# Substitutions in a minibinder for a YdhG-like protein

The starting design is a 70-residue minibinder that rests its third and fourth helices, and the loop between them, against a YdhG-like domain-containing protein from the Terrabacteria group.

Target: MHVFEEYISKIGNPELKQRTQDILQWVEDTFPQLEPRIAWNQPMFTDHGTFIIGFSVAKHHISVAPEAKGINQFSADIVQAGYDHGKNLFRMKESLPVDYPLLKKIIEFNIEDKADCSTFWRK

Starting binder: MSKEDTEEMKEVLKYLVEKKMKELIYTILVKDLTREEKYKYAEFLLNYVKENDLDDDMPDFLFEIIFEKN

A model of the two together, with the target as the first chain:
């Protein structure tokens, strides 16, 4: 959590501040092999140098970035959770609960699918 | 890019962000620049947008640009 403290401190919406802290801590606790880091001033997690998942806090939602392949693999689950998505992001509105089982499936998929990935992004 | 060109680009991009001119921002950052230049300016703009409490839509747009292939 230390690497994320400054990012979290700048979140103005107190509900989203707490939610962001809870999500980032949950990822660290559930996937201790992942490396927490800030890149482009956004919180993210990598595994052996490859991008696994990133987050961006907006005014009324948290955006989740699992790469386009992660979106495509789980698009039905994302819609079923009530979340909007685009090509590279899905959005967890503050009015909706965080779907931790979905986040777990996405991260597990990316860890396994990118196990032999030697670049930061998928090719 | 020179330091002068970088500061000029930052001023142009701040203006475009304030005017919500997403298509032009996308063209500059994704079509016209290298991936490394894109990262530099996207990071700058994300900081700018958050410091100035702009709307929900612009931070998502800029975050999405990071994932686009140049």
């Amino acid at each position: 959590m230390h690497v994320f403290e400054e990012y979290i401190s700048k979140i103005g919406n107190p509900e989203l501040k707490q939610r962001t802290q809870d999500i980032l801590q949950w990822v660290e606790d559930t996937f201790p092999q992942l490396e927490p880091r800030i890149a482009w001033n956004q919180p993210m997690f990598t595994d052996h140098g490859t991008f696994i998942i990133g987050f961006s806090v907006a005014k009324h939602h948290i955006s989740v970035a699992p790469e386009a392949k992660g979106i495509n693999q789980f698009s039905a689950d994302i819609v079923q959770a009530g979340y909007d998505h685009g090509k590279n992001l899905f959005r967890m509105k503050e009015s909706l609960p965080v779907d931790y089982p979905l986040l777990k499936k996405i991260i597990e998929f990316n860890i396994e699918d990118k196990a032999d990935c030697s670049t930061f992004w998928r090719k | 890019m020179s330091k002068e060109d970088t500061e000029e680009m930052k001023e142009v991009l701040k203006y475009l962000v304030e005017k919500k001119m997403k298509e032009l921002i996308y063209t500059i950052l994704v079509k016209d620049l290298t991936r490394e230049e894109k990262y530099k300016y996207a990071e700058f703009l994300l900081n700018y947008v958050k410091e100035n409490d702009l709307d929900d839509d612009m931070p998502d747009f800029l975050f999405e640009i990071i994932f686009e292939k140049n």

Helix 3 lies along target Trp40, Asn41 and Gln42, and the acidic loop meets target Lys59. Helix 4 covers the target's strands and reaches its loop residues Asn88, Leu89 and Trp121.

All structures and outcomes here are computed, and none comes from an experiment. Each mutant is made from, and compared with, the best design so far, called the reference. Residues belong to the binder unless marked as the target's.

## 1. Phe67→Met

Q: In helix 4, Phe67 rests against target Phe51, Ala65, Asn88 and Trp121. What does methionine do here?

A: It is predicted to improve binding greatly, and this mutant becomes the reference. Met67 keeps all those partners except target Phe51. A flexible, nonpolar chain may fit this site more easily than a rigid ring.

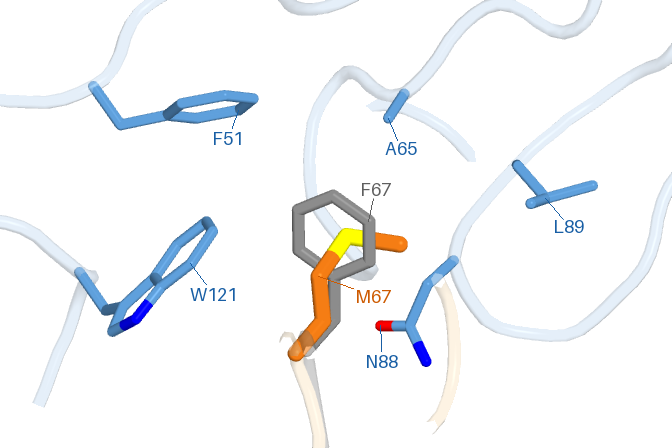
Phe67→Met, with the old side chain gray, the new one orange, and target Phe51, Ala65, Asn88, Leu89 and Trp121 blue. Each close-up shows one of several predicted models, with close polar atoms joined by dashes; the description keeps to bonds found in a majority of the models.

## 2. Asp55→Leu

Q: Loop residue Asp55 only grazes target Lys59. What if it becomes leucine?

A: The mutant ranks far worse, and no reliable bound arrangement emerges. The loop may need a polar residue here to hold its shape.

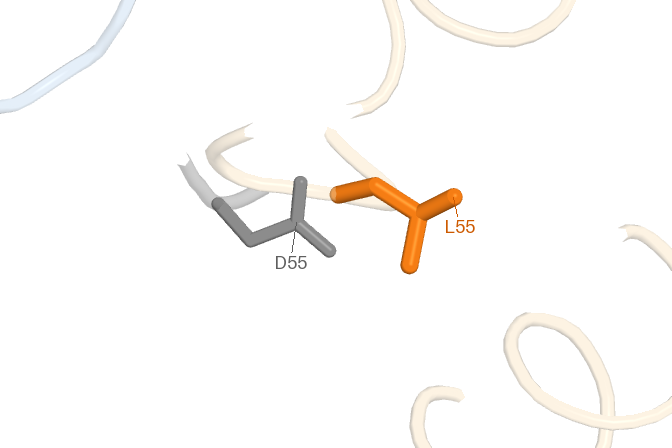
Asp55→Leu, with no target residue near enough to draw.

## 3. Asp60→Ser

Q: Asp60, in helix 4, hydrogen-bonds to target His61 and Ser63, touches target Leu89 and forms a salt bridge with target Arg91. How does serine compare?

A: Computed binding goes up sharply, and Ser60 joins Met67 in the reference. Serine gives up target Arg91 but keeps the other contacts. Nearby, target Lys59 gains a backbone hydrogen bond with Asp55 and a salt bridge with Asp56. The smaller side chain may let the loop settle differently.

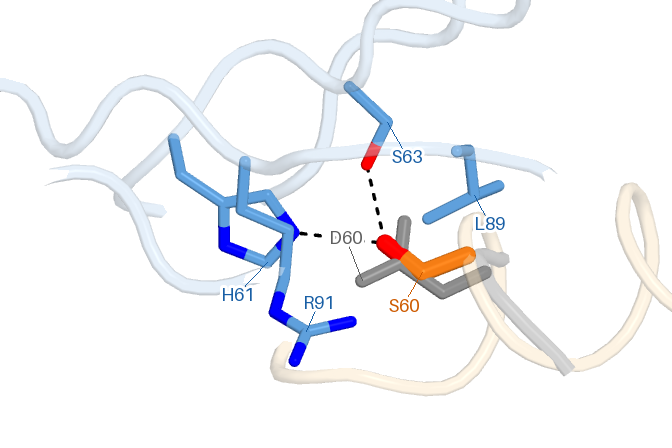
Asp60→Ser beside target His61, Ser63, Leu89 and Arg91.

## 4. Leu46→Ser/Ser60→Gln

Q: Leu46, in helix 3, leans on target Gln42, while Ser60 meets target His61, Ser63 and Leu89. What follows from serine at 46 and glutamine at 60?

A: Predicted binding is greatly reduced. Ser46 trades its packing for hydrogen bonds to target Asn41 and the target Trp40 backbone. Gln60 keeps the hydrogen bonds but leaves target Leu89. Lost packing at either position could be responsible.

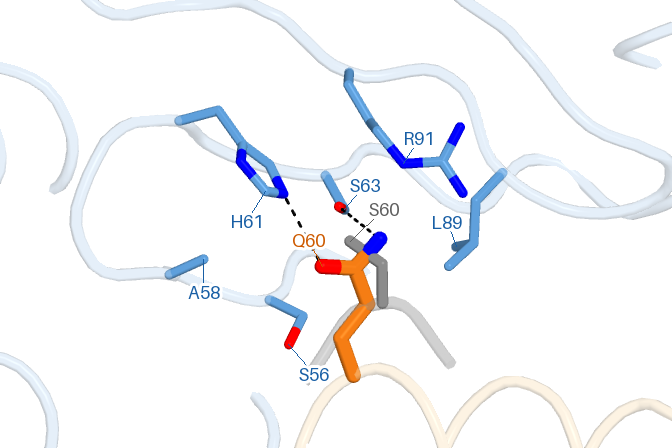
Ser60→Gln among target His61, Ser63, Leu89 and Arg91.

## 5. Tyr39→Arg

Q: Tyr39, in helix 3, lies against target Trp40 and hydrogen-bonds to target Trp121. How does arginine fare?

A: It comes out far behind in the prediction. Arg39 touches both tryptophans but lacks the hydrogen bond, suggesting that contact alone cannot replace tyrosine's well-placed hydroxyl.

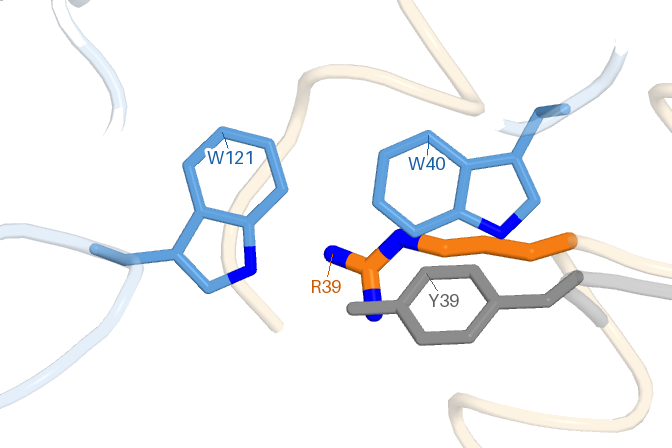
Tyr39→Arg beside target Trp40 and Trp121.

## 6. Pro59→Lys

Q: Pro59, early in helix 4, touches target Ala58. What happens with lysine?

A: Computed binding goes down steeply. The lysine still meets target Ala58 and adds packing and a backbone hydrogen bond at target Val57. These gains may not offset losing proline's rigidity near the start of a helix.

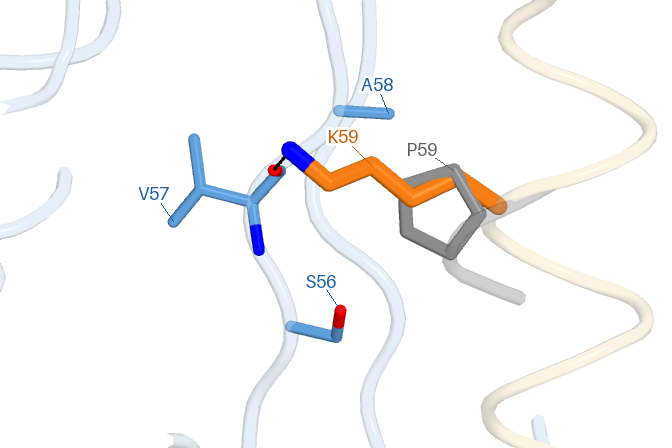
Pro59→Lys near target Ser56, Val57 and Ala58.

## 7. Met21→Leu

Q: Met21 sits in a loop and has no lasting contact with the target. Does leucine change anything?

A: The mutant ranks worse. Leu21 has no steady partner either, although Asp55 and Asp56 lose contacts with target Lys59, and Ser60 with target Leu89. No direct contact explains the result.

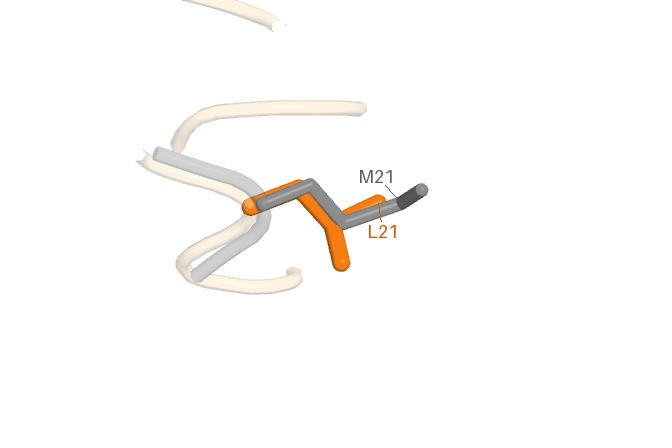
Met21→Leu, with no target residue within drawing range.

## 8. Pro59→Ile

Q: What if isoleucine takes the place of Pro59 against target Ala58?

A: This is predicted to impair binding severely. Ile59 keeps that contact, but Asp55 and Asp56 lose their bonds to target Lys59. Together with the lysine result, this suggests that proline contributes mainly through backbone shape.

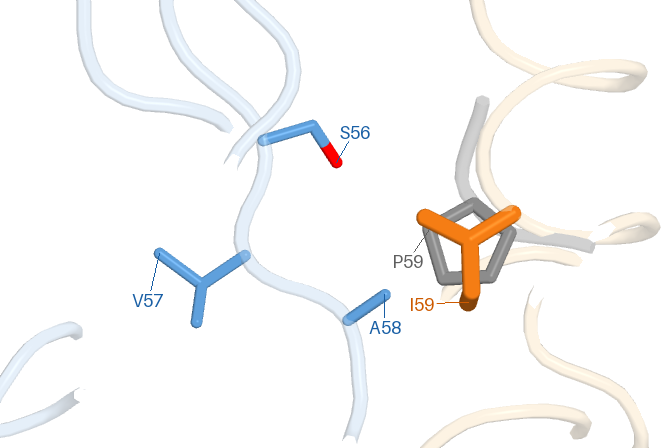
Pro59→Ile near target Ser56, Val57 and Ala58.

## 9. Met67→Phe

Q: Met67 now touches target Ala65, Glu67, Asn88 and Trp121. How does phenylalanine do with Ser60 present?

A: Predicted binding is reduced. The ring regains target Phe51 and loses target Glu67, while the acidic loop shifts its contacts. Methionine's flexibility appears useful whether position 60 holds aspartate or serine.

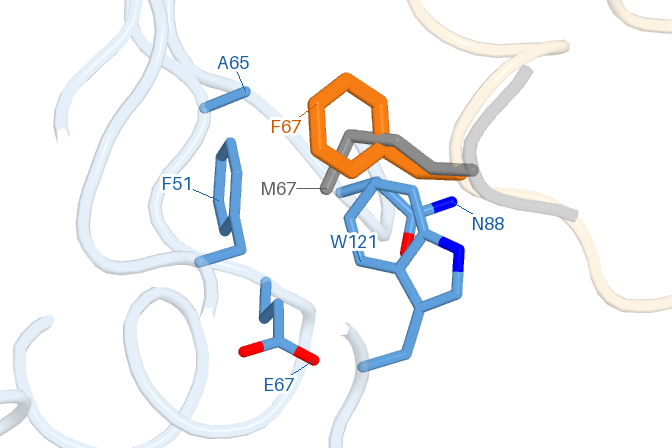
Met67→Phe among target Phe51, Ala65, Glu67, Asn88 and Trp121.

## 10. Glu43→Asp/Glu64→Asp

Q: Glu43, in helix 3, rests on target Trp40. Glu64, in helix 4, hydrogen-bonds to the backbone of target Lys87 and Asn88 and lies against target Asn88 and Leu89. What does shortening both to aspartate do?

A: The pair ranks far worse. Asp43 still touches target Trp40, and Asp64 still meets target Asn88 and Leu89, but the backbone bonds are gone. Insufficient reach at 64 is plausible, though neither substitution is tested alone.

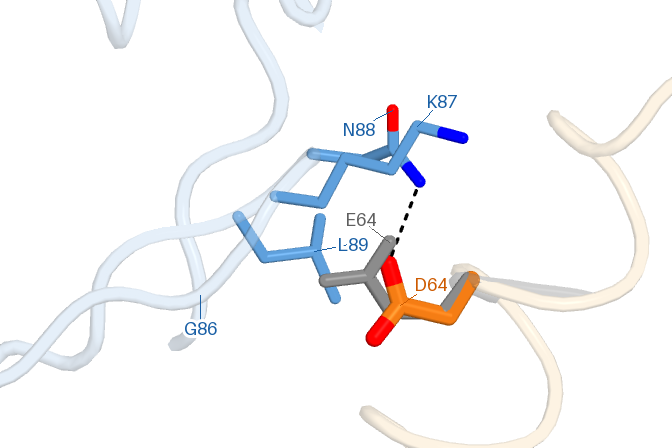
Glu64→Asp beside target Gly86, Lys87, Asn88 and Leu89.

## 11. Leu46→Tyr/Asp56→Tyr

Q: Leu46 contacts target Gln42, and loop residue Asp56 pairs its charge with target Lys59. What if both become tyrosine?

A: Computed binding goes down by a wide margin. Tyr46 moves to target Asn41, Tyr56 finds no steady partner, and Tyr39 loses its bond to target Trp121. Added bulk, the missing salt bridge or both may be to blame.

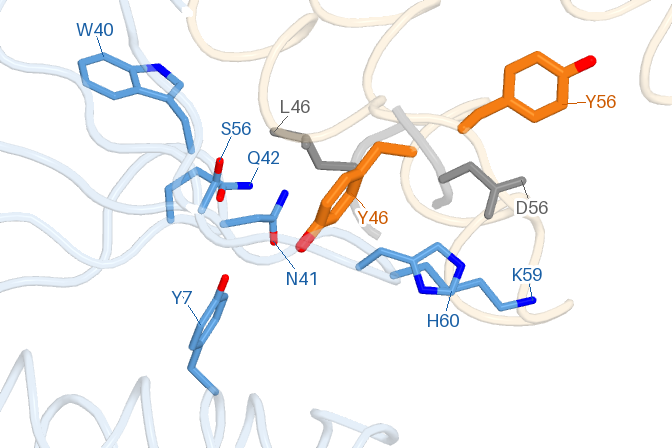
Leu46→Tyr/Asp56→Tyr with target Trp40, Asn41, Gln42, Lys59 and His60.

## 12. Glu43→Val

Q: Glu43 lies against target Trp40. How does valine serve there?

A: It falls far behind in the prediction. Val43 retains that contact, so local packing offers no clear explanation. Valine's branching suits helices poorly and may disturb helix 3.

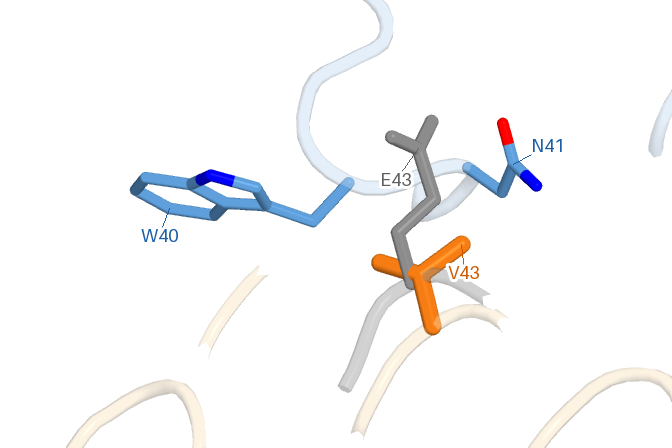
Glu43→Val beside target Trp40 and Asn41.

## 13. Tyr39→Leu/Leu46→Val

Q: Tyr39 engages target Trp40 and Trp121, and Leu46 meets target Gln42. What comes of leucine at 39 and valine at 46?

A: Predicted binding is much reduced. Leu39 keeps only target Trp40, Val46 touches target Asn41 and Gln42, and Asn47 loses its hydrogen bond to target Asn41. The missing hydrogen bonds may matter, but the two substitutions cannot be separated.

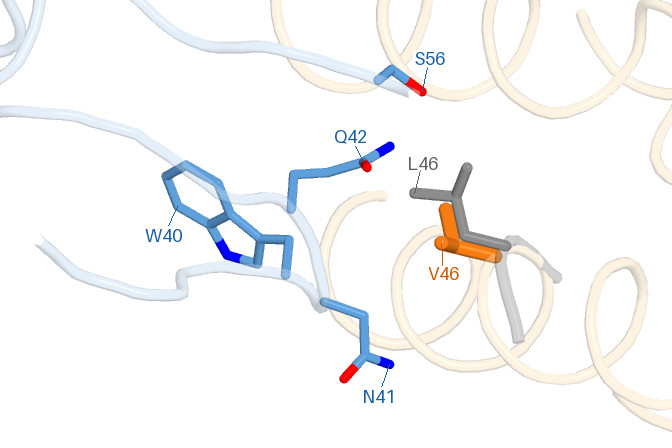
Leu46→Val near target Trp40, Asn41, Gln42 and Ser56.

## 14. Tyr39→Ala/Glu64→Asp

Q: Tyr39 spans target Trp40 and Trp121, while Glu64 holds the target backbone at Lys87 and Asn88. How do alanine and aspartate, respectively, compare?

A: Together they rank far worse. Ala39 scarcely reaches target Trp40, and Asp64 again misses the backbone bonds. Both helices probably lose support, in unknown proportions.

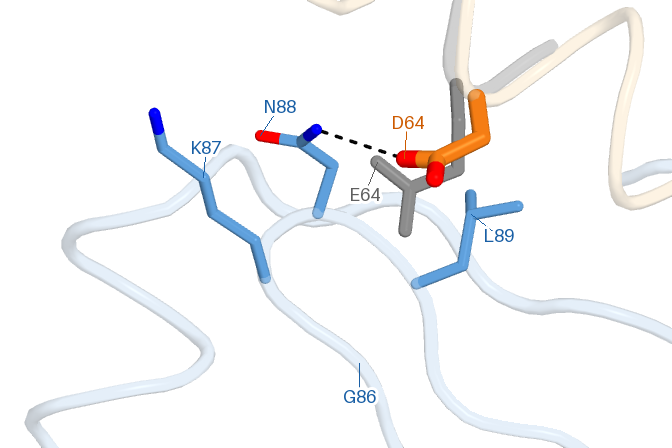
Glu64→Asp facing target Gly86, Lys87, Asn88 and Leu89.

## 15. Glu43→Phe/Met67→Gln

Q: Glu43 touches target Trp40, and Met67 sits among target Ala65, Glu67, Asn88 and Trp121. What about phenylalanine at 43 with glutamine at 67?

A: The combination is predicted to impair binding greatly. Phe43 adds contact with target Asn41, while Gln67 loses target Ala65 and Glu67. A polar amide may suit that partly nonpolar site poorly, though Phe43 could also contribute.

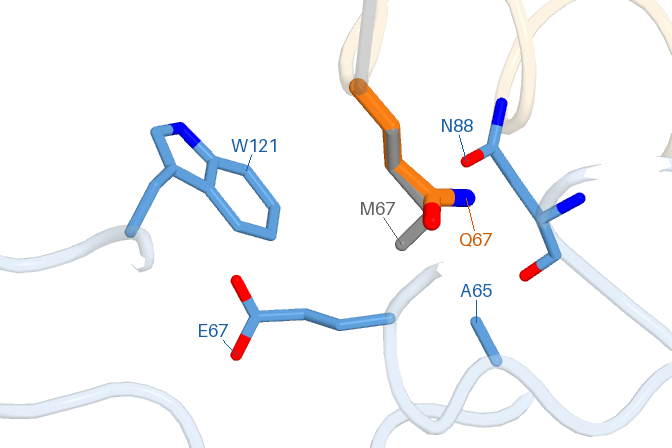
Met67→Gln among target Ala65, Glu67, Asn88 and Trp121.

## 16. Tyr39→Phe

Q: Tyr39 rests on target Trp40 and bonds to target Trp121. What happens with phenylalanine, which differs only by the hydroxyl?

A: Computed binding drops sharply. The ring stays on target Trp40, but the hydrogen bond disappears, the clearest sign that the hydroxyl matters. Loop contacts with target Lys59 are also lost, as in many other mutants.

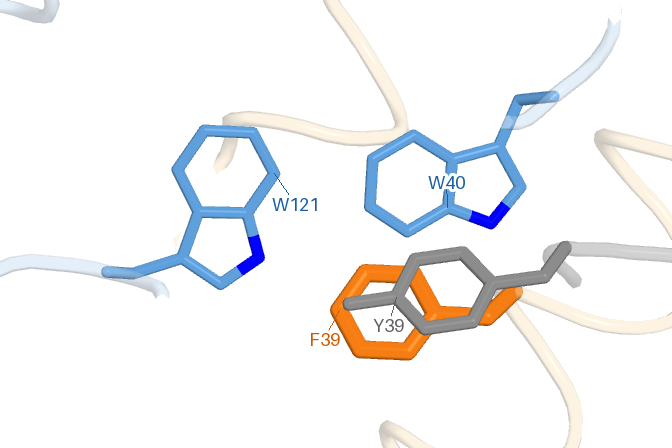
Tyr39→Phe beside target Trp40 and Trp121.

## 17. Glu64→Lys

Q: Glu64 hydrogen-bonds to the backbone of target Lys87 and Asn88. What does reversing its charge with lysine do?

A: The mutant comes out far behind in the prediction. Lys64 only brushes target Asn88 and Leu89. Unlike a carboxylate, its charged amine cannot accept hydrogen bonds from backbone amides, which likely explains the loss.

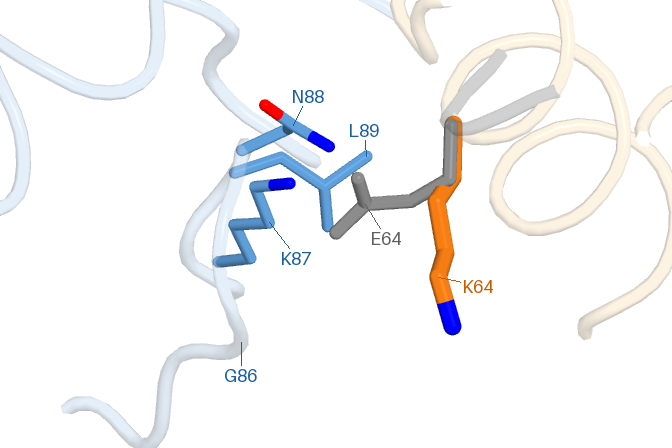
Glu64→Lys near target Gly86, Lys87, Asn88 and Leu89.

## 18. Asn47→Tyr/Lys50→Phe

Q: In helix 3, Asn47 hydrogen-bonds to target Asn41, and Lys50 to the backbone of target Val57. How do tyrosine at 47 and phenylalanine at 50 fare?

A: Predicted binding is reduced. Tyr47 leans on target Asn41, and Phe50 on target Tyr7, Lys10 and Ile11. The added packing apparently does not repay the lost hydrogen bonds.

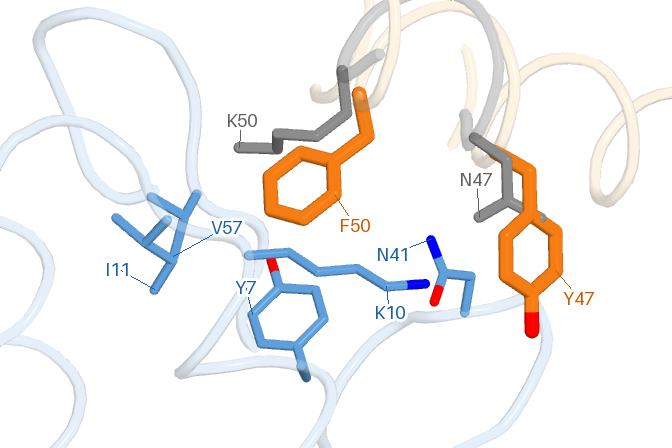
Asn47→Tyr/Lys50→Phe with target Tyr7, Lys10, Ile11, Asn41 and Val57.

## 19. Met21→Lys/Lys69→Pro

Q: Met21 has no steady target partner, and Lys69, in the tail, skims target Arg122 and Lys123. What follows from lysine at 21 and proline at 69?

A: The mutant ranks better and becomes the reference. Neither new residue holds on to the target, although the Pro59 backbone gains a hydrogen bond to target Ser56. The effect is presumably indirect and cannot be assigned to either substitution.

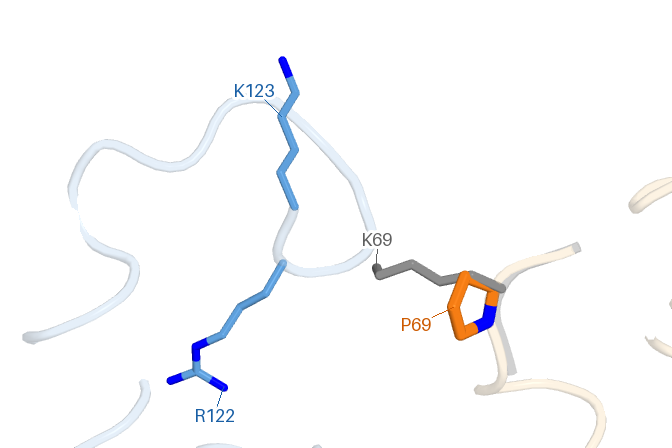
Lys69→Pro near target Arg122 and Lys123.

## What this target wants from a binder

The best design carries Met21→Lys/Asp60→Ser/Phe67→Met/Lys69→Pro. It ranks far better than the start, and its interface is predicted with confidence.

Final binder: MSKEDTEEMKEVLKYLVEKKKKELIYTILVKDLTREEKYKYAEFLLNYVKENDLDDDMPSFLFEIIMEPN

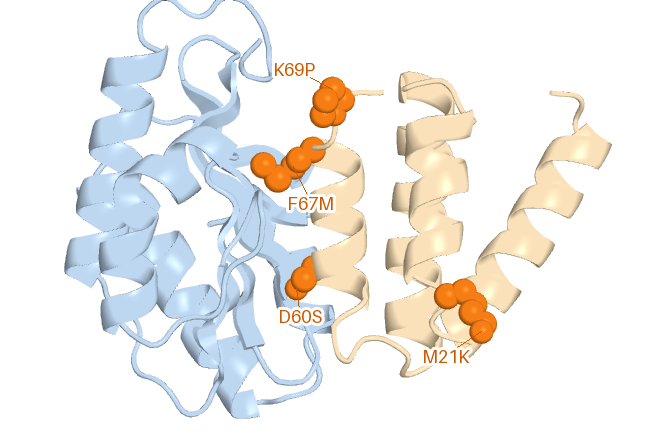
The final complex, with the target pale blue, the binder pale orange and side chains that differ from the start as orange spheres.

On helix 3, the predictions favor tyrosine at 39, offering a ring to target Trp40 and a hydroxyl to target Trp121, and glutamate at 43. Leu46, Asn47 and Lys50 are supported only by paired substitutions. In the following loop, the favored designs keep aspartates facing target Lys59.

On helix 4, the predictions favor proline at 59, a small hydrogen-bonding side chain at 60, a glutamate that reaches the target backbone at 64, and flexible methionine at 67. Phe63 and Ile66 supply further packing, but no mutant tests them.

The predictions argue against removing the hydroxyl at 39, replacing Pro59, reversing the charge at 64, or trading polar contacts for bulky hydrophobic groups. Positions without steady target contacts also deserve care, since they can move computed binding either way.